# Fitting a minibinder to the strands of a DUF2190 family protein

A surface built largely from β-strands poses a mixed chemical problem. Its exposed nonpolar side chains offer surface to bury, but they lie among charged residues and backbone groups that are costly to remove from water unless they find new partners. The target here, a bacterial DUF2190 family protein, presented such a surface to an 83-residue minibinder with three helices. All structures and outcomes described were computed, and none was tested by experiment.

Target sequence: MSQATAGTLDITFKAGADLTNFKYHFVKLDGSGGVVSCGVAKELSIGILQNAPAEGKAARVRLLGTSKLVMGGACSENALLTPDVNGHGVLANTDKDYVGAIALEASGGADEIIEVLITKLHLIVSA

Starting binder sequence: SNESIIKAVLENNREMVEGFKKLFAKKGIPIEDEEEEEEDAEGAKEAIKILQKLEEVQEEANQNGDPISAQKAMLKVIKQLLS

Computed backbone of the complex, before any changes:
């Protein structure tokens, strides 16, 4: 069960590419007035896509709150997550990796959809 | 531990959401309801400007801070923009 009662914040942007296969993926600003899926490992994300728009259509993006996220690999509950090259969530594991979400449940592997809490953090590895 | 980071993020989430909602309302940026999606090209442009500024603040704070300092820096900028 989601703990989304703390609030969510969704904003609609223009889909900067065909996003019909990218529901619940990490997305980023495309530099031209819209959003696209994240495509570089560990890059900054503005949030998670809540729908599956065609290019040029409305892309609803959750900037804060809980959301579903498509995973790119396994993780434990409470894992710090970063985008992979496909906009999936994978473990953040290197100092200064962007942390775009925290896993609220474990994932057994790629293509699972799990509940996460959207974050705006970076990983600090001090030891 | 991750548990302490999660606790801090959960506590700050409410303040972040409320701050963004106020800022976006002040700038005329529509915020989506559960079942409605509203496309507003001018509102989206304003949201992008705000988000780009906050990304710059987040990146700067990350170089010098702990995991939560970037979120706190973003809250400070949101509060400045509201004033």
């Amino acid at each position: 069960m989601s703990q989304a009662t703390a609030g969510t914040l969704d904003i609609t942007f223009k889909a900067g590419a065909d996003l019909t296969n990218f529901k619940y993926h990490f997305v980023k600003l495309d530099g031209s007035g819209g959003v696209v899926s994240c495509g570089v490992a560990k890059e900054l994300s503005i949030g998670i896509l809540q729908n599956a728009p065609a290019e040029g259509k409305a892309a609803r993006v959750r900037l804060l709150g809980t959301s579903k996220l498509v995973m790119g690999g396994a993780c434990s509950e409470n894992a710090l997550l970063t985008p992979d090259v496909n906009g999936h969530g994978v473990l953040a594991n290197t100092d200064k990796d962007y942390v775009g979400a925290i896993a609220l449940e474990a994932s057994g592997g790629a293509d699972e959809i799990i509940e996460v809490l959207i974050t705006k953090l970076h990983l600090i590895v001090s030891a | 531990s991750n548990e302490s980071i999660i606790k801090a993020v959960l506590e700050n989430n409410r303040e972040m959401v409320e701050g963004f909602k106020k800022l976006f309302a002040k700038k005329g940026i529509p915020i989506e309801d559960e079942e409605e999606e509203e496309e507003d090209a001018e509102g989206a442009k304003e949201a992008i400007k705000i988000l780009q500024k906050l990304e710059e603040v987040q990146e700067e704070a990350n170089q010098n801070g702990d995991p939560i300092s970037a979120q706190k820096a973003m809250l400070k900028v949101i509060k400045q923009l509201l004033s």

In the starting model, binder helix 1 lay against target L9, I11, L64 and L117, and the following loop ran past target D10, T12 and R60. Helix 2 covered target F13, L29, L44 and L63, while helix 3 reached target K120 and I124. Each trial made one or more swaps in the template, meaning the best binder design up to that point.

## 1. I6N, F24V and D33E

The swaps I6N, F24V and D33E scored below the starting design. In helix 1, I6 had rested on target N78 and I102, and F24 on target L9 and I11, while the backbone of loop residue D33 had hydrogen-bonded to target R60. The variant could not be placed reliably. Loss of nonpolar surface was a plausible cause, though no swap was isolated.

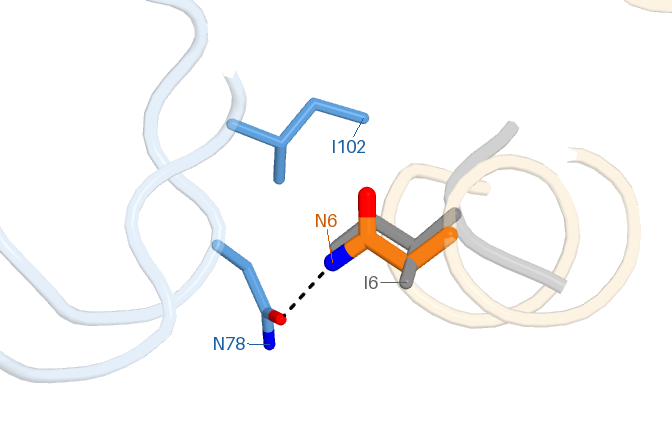
The I6N swap beside target N78 and I102, with the old side chain gray, the new one orange and target residues blue. Throughout, dashed lines are the polar contacts of just the one model drawn; the discussion ignores those that don't recur across predictions.

## 2. D33Y, G65I and P67K

Together, D33Y, G65I and P67K scored below the template. Binder P67, in helix 3, had leaned on target I124, which the nearby G65 only grazed, and D33 had supplied the backbone bond to target R60. No dependable binding mode emerged. Replacing glycine and proline may have disturbed the turn into helix 3.

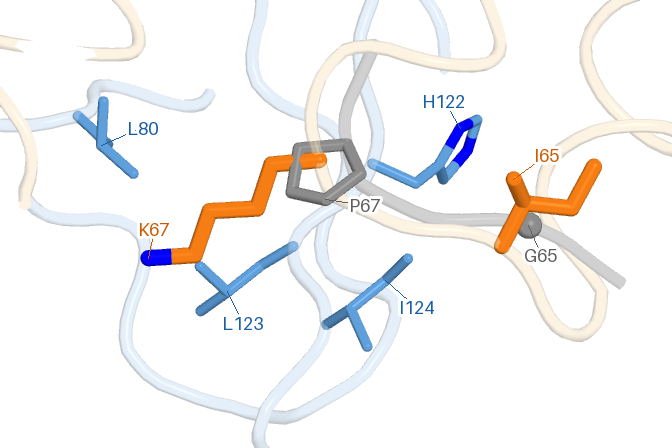
The P67K and G65I swaps with target L80, H122, L123 and I124.

## 3. N13I, F20L, E32D and G65S

A variant carrying N13I, F20L, E32D and G65S also scored below the template. Binder F20 had covered target L9 and L64, and binder E32 had hydrogen-bonded to target D10 and T12; the other two positions had made only marginal contact. Shortening the engaged side chains may have mattered, but the new arrangement was too uncertain to tell.

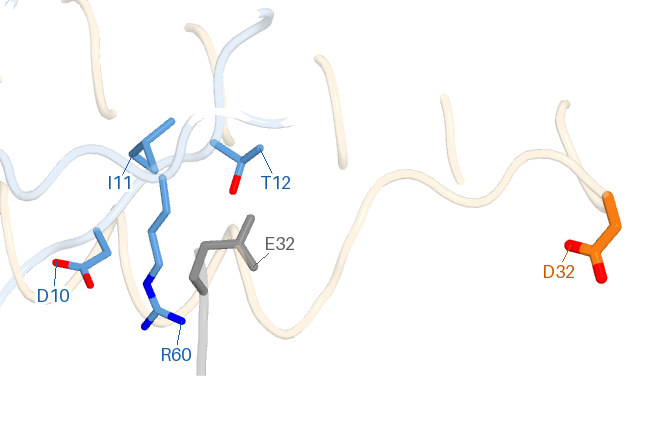
The E32D swap, laid onto the earlier design's pose, with target D10, I11, T12 and R60.

## 4. M16Y

On its own, M16Y scored below the template. The helix 1 methionine had lain against target L64, whereas the tyrosine variant had no trustworthy placement. A broad, rigid ring with a polar hydroxyl may have fitted poorly where an aliphatic chain had been accommodated.

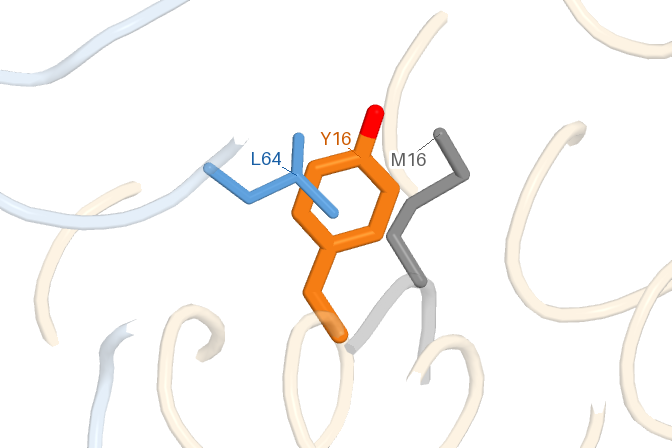
The M16Y swap beside target L64.

## 5. E34L

The loop swap E34L scored about level with the template and was not kept. Glutamate had brushed target R60, and leucine instead brushed target T12. Binder Q71 gained a hydrogen bond to the backbone of target K120, while binder E32 lost its bonds to target D10 and T12, changes that may have offset each other.

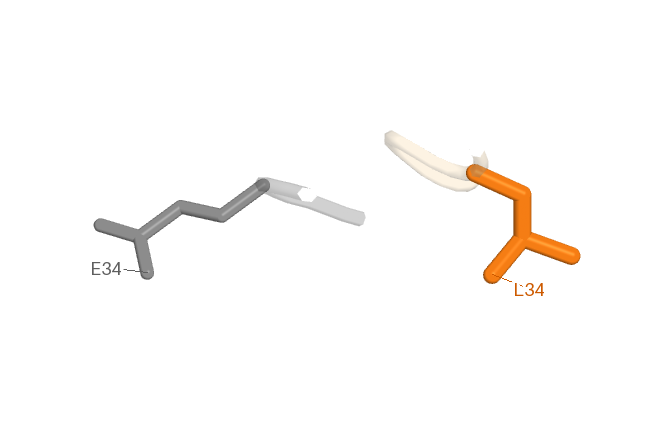
The E34L swap, with the old binder laid onto the new pose and no target residue near enough to draw.

## 6. E34A

At the same position, E34A scored far above the template and replaced it. Alanine, like glutamate, hardly met target R60. Farther away, binder Q58 shifted from target H122 to L44, and binder N62 gained a hydrogen bond to the backbone of target K96.

Local contacts did not explain so large a gain. Leucine had also removed the charge, so alanine's small size may have been what let the loop settle differently.

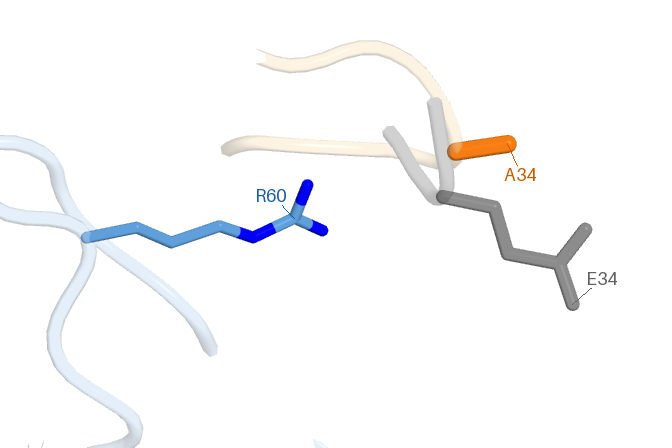
The E34A swap beside target R60.

## 7. A47S

With A47S, the design scored below the new template. This helix 2 alanine had lightly touched target I11, and serine held no lasting contact. Its neighbor I48 lost target L29, although other contacts formed around target L44 and I46. A hydroxyl may have been unwelcome beside this nonpolar patch, or serine may have weakened the helix.

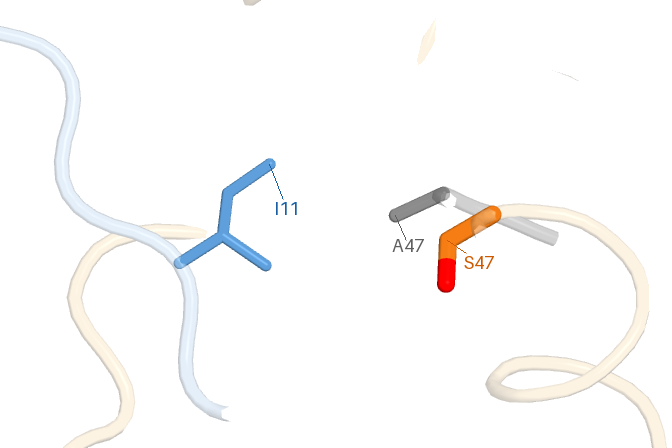
The A47S swap beside target I11.

## 8. E39Y, Q63E and S69A

The combination of E39Y, Q63E and S69A scored above the template, and all three were carried forward. Loop residue E39 had only skimmed target T12 and A58, but tyrosine lay against target T12, F13, K14 and A58. Neither E63 nor A69 engaged the target steadily, and binder N62 lost its bond to target K96.

An aromatic ring can cover both nonpolar groups and the aliphatic stem of a lysine. Tyrosine was therefore the likeliest contributor, although it was never tested alone.

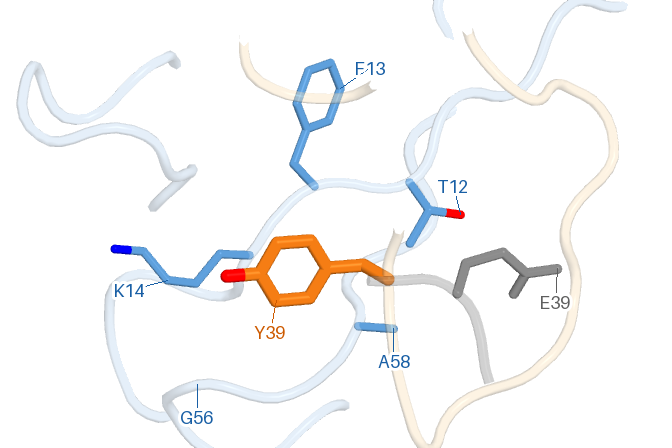
The E39Y swap, with the old binder laid onto the new pose, among target T12, F13, K14, G56 and A58.

## 9. N13Q

The single swap N13Q scored below the template. In helix 1, asparagine had by now formed a hydrogen bond to the backbone of target G7, whereas glutamine made only glancing contact with target G7, G65 and L117. Both carry an amide, so the extra methylene probably put that group out of position.

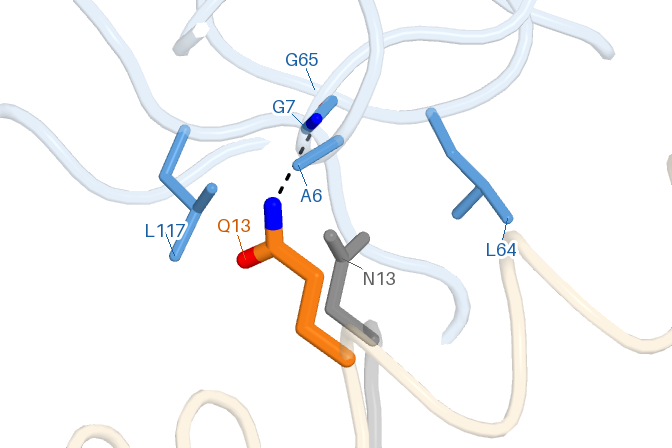
The N13Q swap with target A6, G7, L64, G65 and L117.

## 10. I6Y, F24H, L51T and I68L

Introducing I6Y, F24H, L51T and I68L gave a design that scored far below the template. Binder F24 had covered target L9, I11 and L63, and binder L51 had covered target F13, I46 and L63. Binder I6 had met target N78 and I102, and binder I68 target L121. The variant's position was unresolved. More polar residues at 24 and 51 plausibly undermined the hydrophobic center, though the other swaps could have contributed.

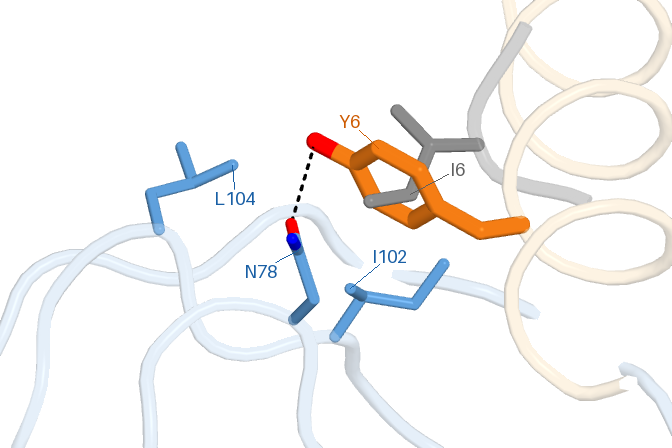
The I6Y swap with target N78, I102 and L104.

## 11. V17L, D33G, E42K and N62R

The set V17L, D33G, E42K and N62R scored above the template and took its place. Leucine kept valine's contacts with target G7 and L64 and extended to T8 and L9. In helix 2, N62 had touched only target H122; arginine also lay along target K96 and Y98 and hydrogen-bonded to the K96 backbone. Binder G33 made faint contact, and K42 none that persisted.

Longer reach at positions 17 and 62 offered a reasonable explanation, but the contributions could not be separated.

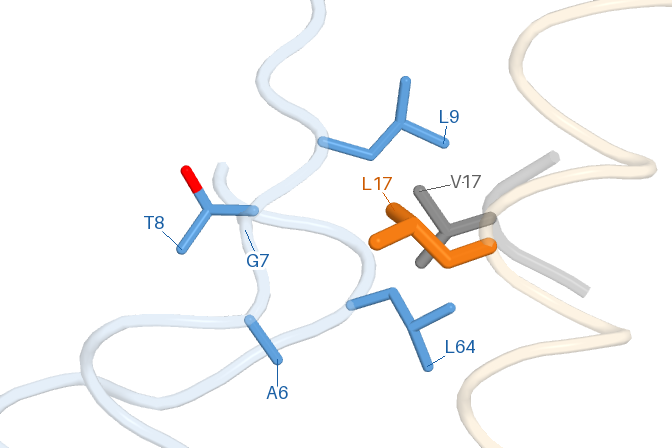
The V17L swap with target A6, G7, T8, L9 and L64.

## 12. F24W, I29M, I48R and L51M

When F24W, I29M, I48R and L51M were combined, the result scored below the template. Tryptophan retained target I11 but lost L9 and L63, and binder M29 lost a faint contact with target I11. In helix 2, R48 gave up target F13 and L29, while M51 gave up target L29 and I46. Larger or longer side chains thus covered less of the nonpolar patch, suggesting that shape mattered more than bulk.

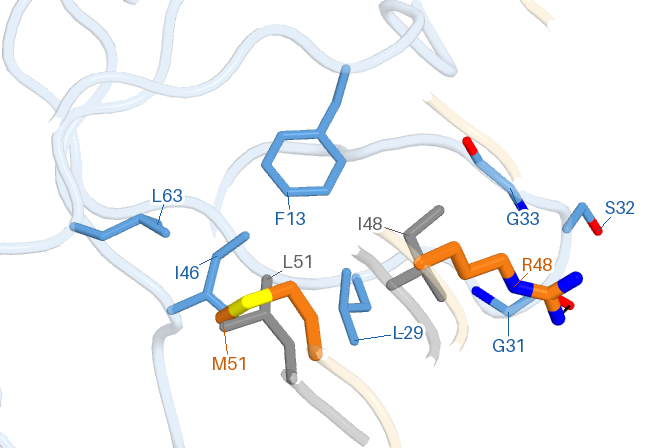
The L51M and I48R swaps with target F13, L29, G33, I46 and L63.

## 13. M16I, I31N, A34N and A47S

The swaps M16I, I31N, A34N and A47S scored roughly even with the template, which was retained. Binder I16 sat more closely on target L64. In the loop, N31 traded contact with target I11 for hydrogen bonds to the backbone of target T8 and D10, while N34 lost alanine's backbone bond to target T12. Binder S47 preserved contact with target F13. Gains may have balanced losses, masking any cost of the serine.

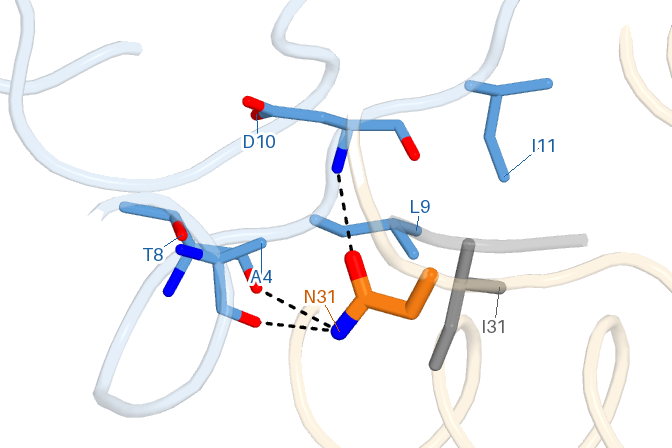
The I31N swap with target A4, T8, L9, D10 and I11.

## 14. F20M, E32Y and A70T

A design with F20M, E32Y and A70T scored above the template and succeeded it. Methionine kept target L9 but released L64. Binder Y32, like the glutamate before it, scarcely reached target D10 and R60, and T70 in helix 3 only grazed target K120 and H122.

These contacts did not account for the gain. Helix 1 may have reseated, since its N13 bonded to the backbone of target I118, its M16 reached target K120 and its K21 reached target L9, while its N-terminal end lost contacts.

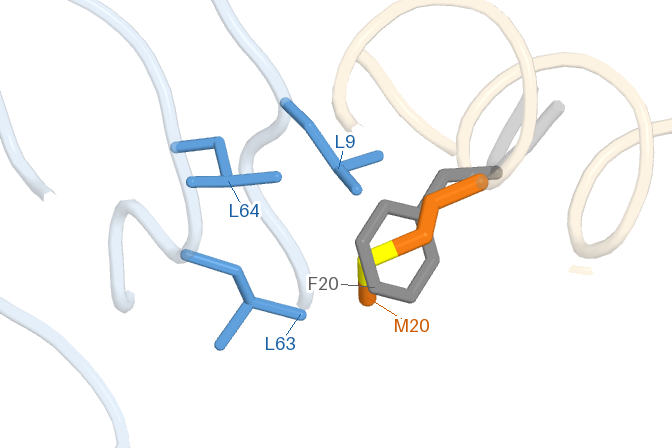
The F20M swap with target L9, L63 and L64.

## 15. N13E, I31V and L51M

Taken together, N13E, I31V and L51M scored below the template. Glutamate stayed against target T119 but lost the bond to the I118 backbone, perhaps because a carboxylate cannot donate a hydrogen bond. Binder V31 retained target L9, but both it and binder G33 lost backbone pairing with target D10. Methionine lost target F13 and L29. Any of these losses could have contributed.

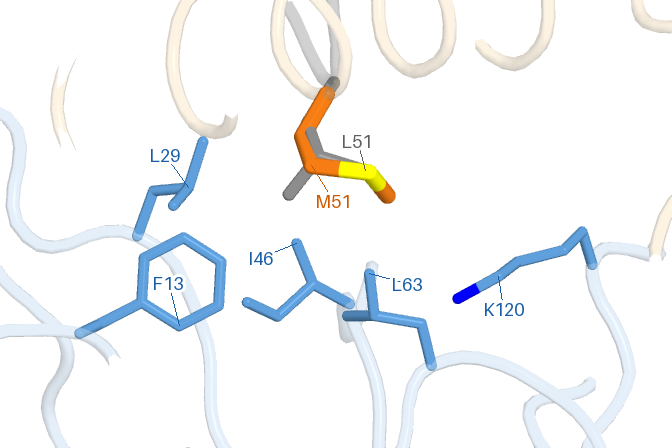
The L51M swap with target F13, L29, I46, L63 and K120.

## 16. M20F, K21N, E55N and R62S

The variant bearing M20F, K21N, E55N and R62S scored far below the template. Phenylalanine regained target L64, and binder N55 still met target L44. However, binder N21 largely withdrew from target L9, and S62 lost target K96 despite touching target H122 and hydrogen-bonding to Y98. Shortened side chains at 21 and 62 were plausible causes, though neither was isolated.

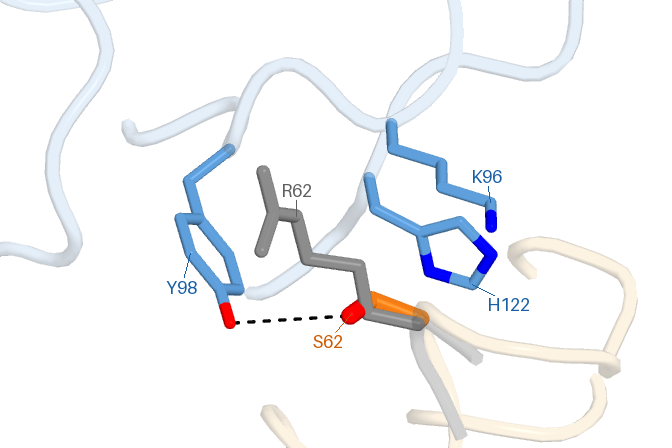
The R62S swap with target K96, Y98 and H122.

## 17. N13E, A44G and L51M

With N13E, A44G and L51M, the binder scored below the template. Glutamate again lacked the bond to target I118, and glycine removed the methyl group that had touched target F13, possibly also loosening helix 2. This time methionine kept all of leucine's partners, so lost contacts at position 51 could not explain the result.

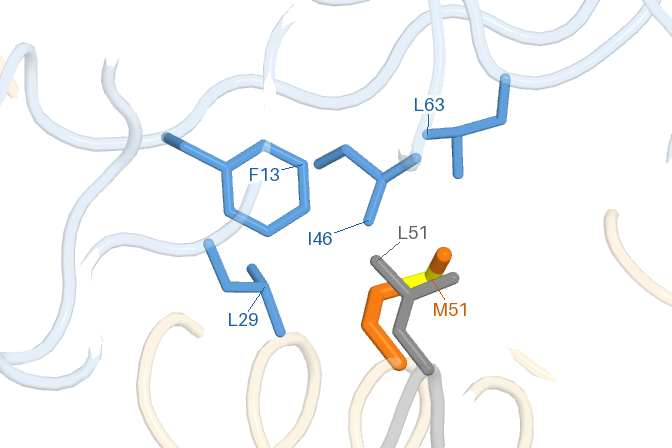
The L51M swap with target F13, L29, I46 and L63.

## 18. M16L

Tested alone, M16L scored on a par with the template and was not adopted. Methionine had rested on target K120, whereas leucine merely brushed target L64. The K120 contact thus seemed dispensable, and the position appeared more tolerant of aliphatic residues than of the tyrosine tried on an earlier template.

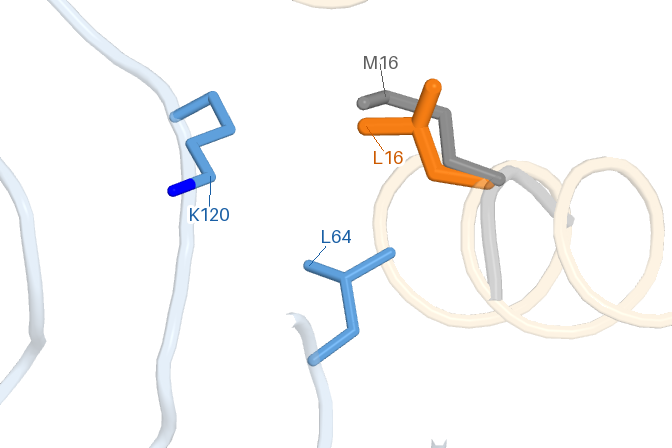
The M16L swap with target L64 and K120.

## 19. I29L

The loop swap I29L scored below the template. Isoleucine had lain on target I11, but leucine made no stable contact, and binder I31 and G33 both lost their backbone bonds to target D10. Because the two side chains are isomers, the result suggested that β-branching helped hold the loop against the target strand.

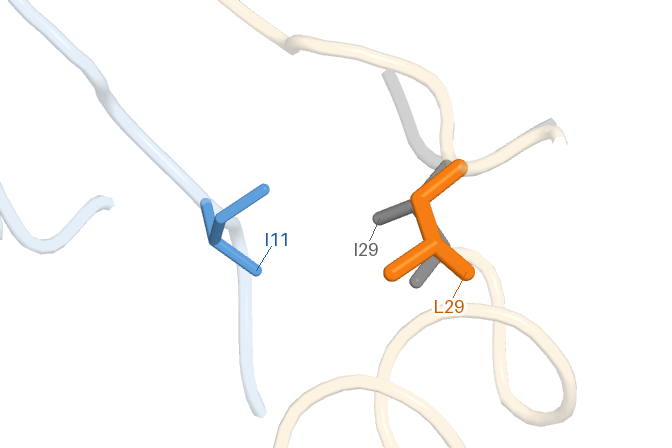
The I29L swap beside target I11.

## The resulting design and what the site favored

The best design came from trial 14. It scored far above the start, had a confidently predicted interface, and carried V17L, F20M, E32Y, D33G, E34A, E39Y, E42K, N62R, Q63E, S69A and A70T.

Final binder sequence: SNESIIKAVLENNREMLEGMKKLFAKKGIPIYGAEEEEYDAKGAKEAIKILQKLEEVQEEARENGDPIATQKAMLKVIKQLLS

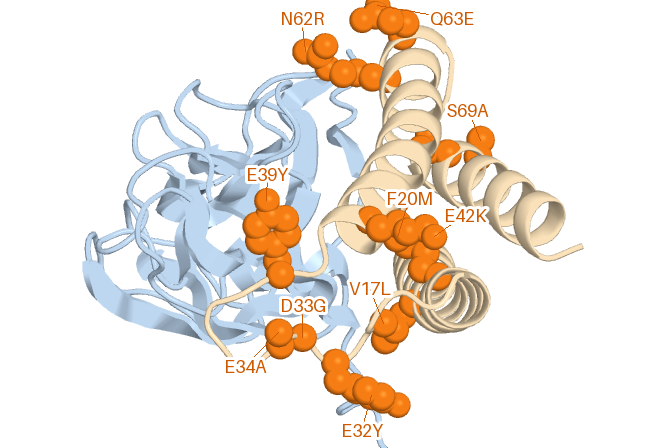
The whole final complex, with the target pale blue, the binder pale orange and side chains that differ from the start as orange spheres.

The predictions favored a closely fitted nonpolar center. Binder L17, M20, F24, I29 and I31 covered the region around target L9 and I11, while binder A44, A47, I48 and L51 gathered around target F13. In the connecting loop, the favored features were a small alanine at 34, backbone pairing with target D10, and an aromatic residue at 39 over target T12 to K14. Among polar residues, the predictions preferred a short amide at 13 and a long arginine at 62, each able to bond to the target backbone. The evidence was most direct for binder positions 13, 29, 34 and 47, which were changed singly; the rest came from grouped swaps and modelled contacts.

The predictions disfavored tyrosine at binder position 16, glutamine at 13, leucine at 29 and, as a lone swap, serine at 47. Less certainly, they argued against shortening 21 and 62, and against polar or oversized replacements at 24, 48 and 51, where phenylalanine, isoleucine and leucine remained the preferred cover for the target's exposed hydrophobic strands.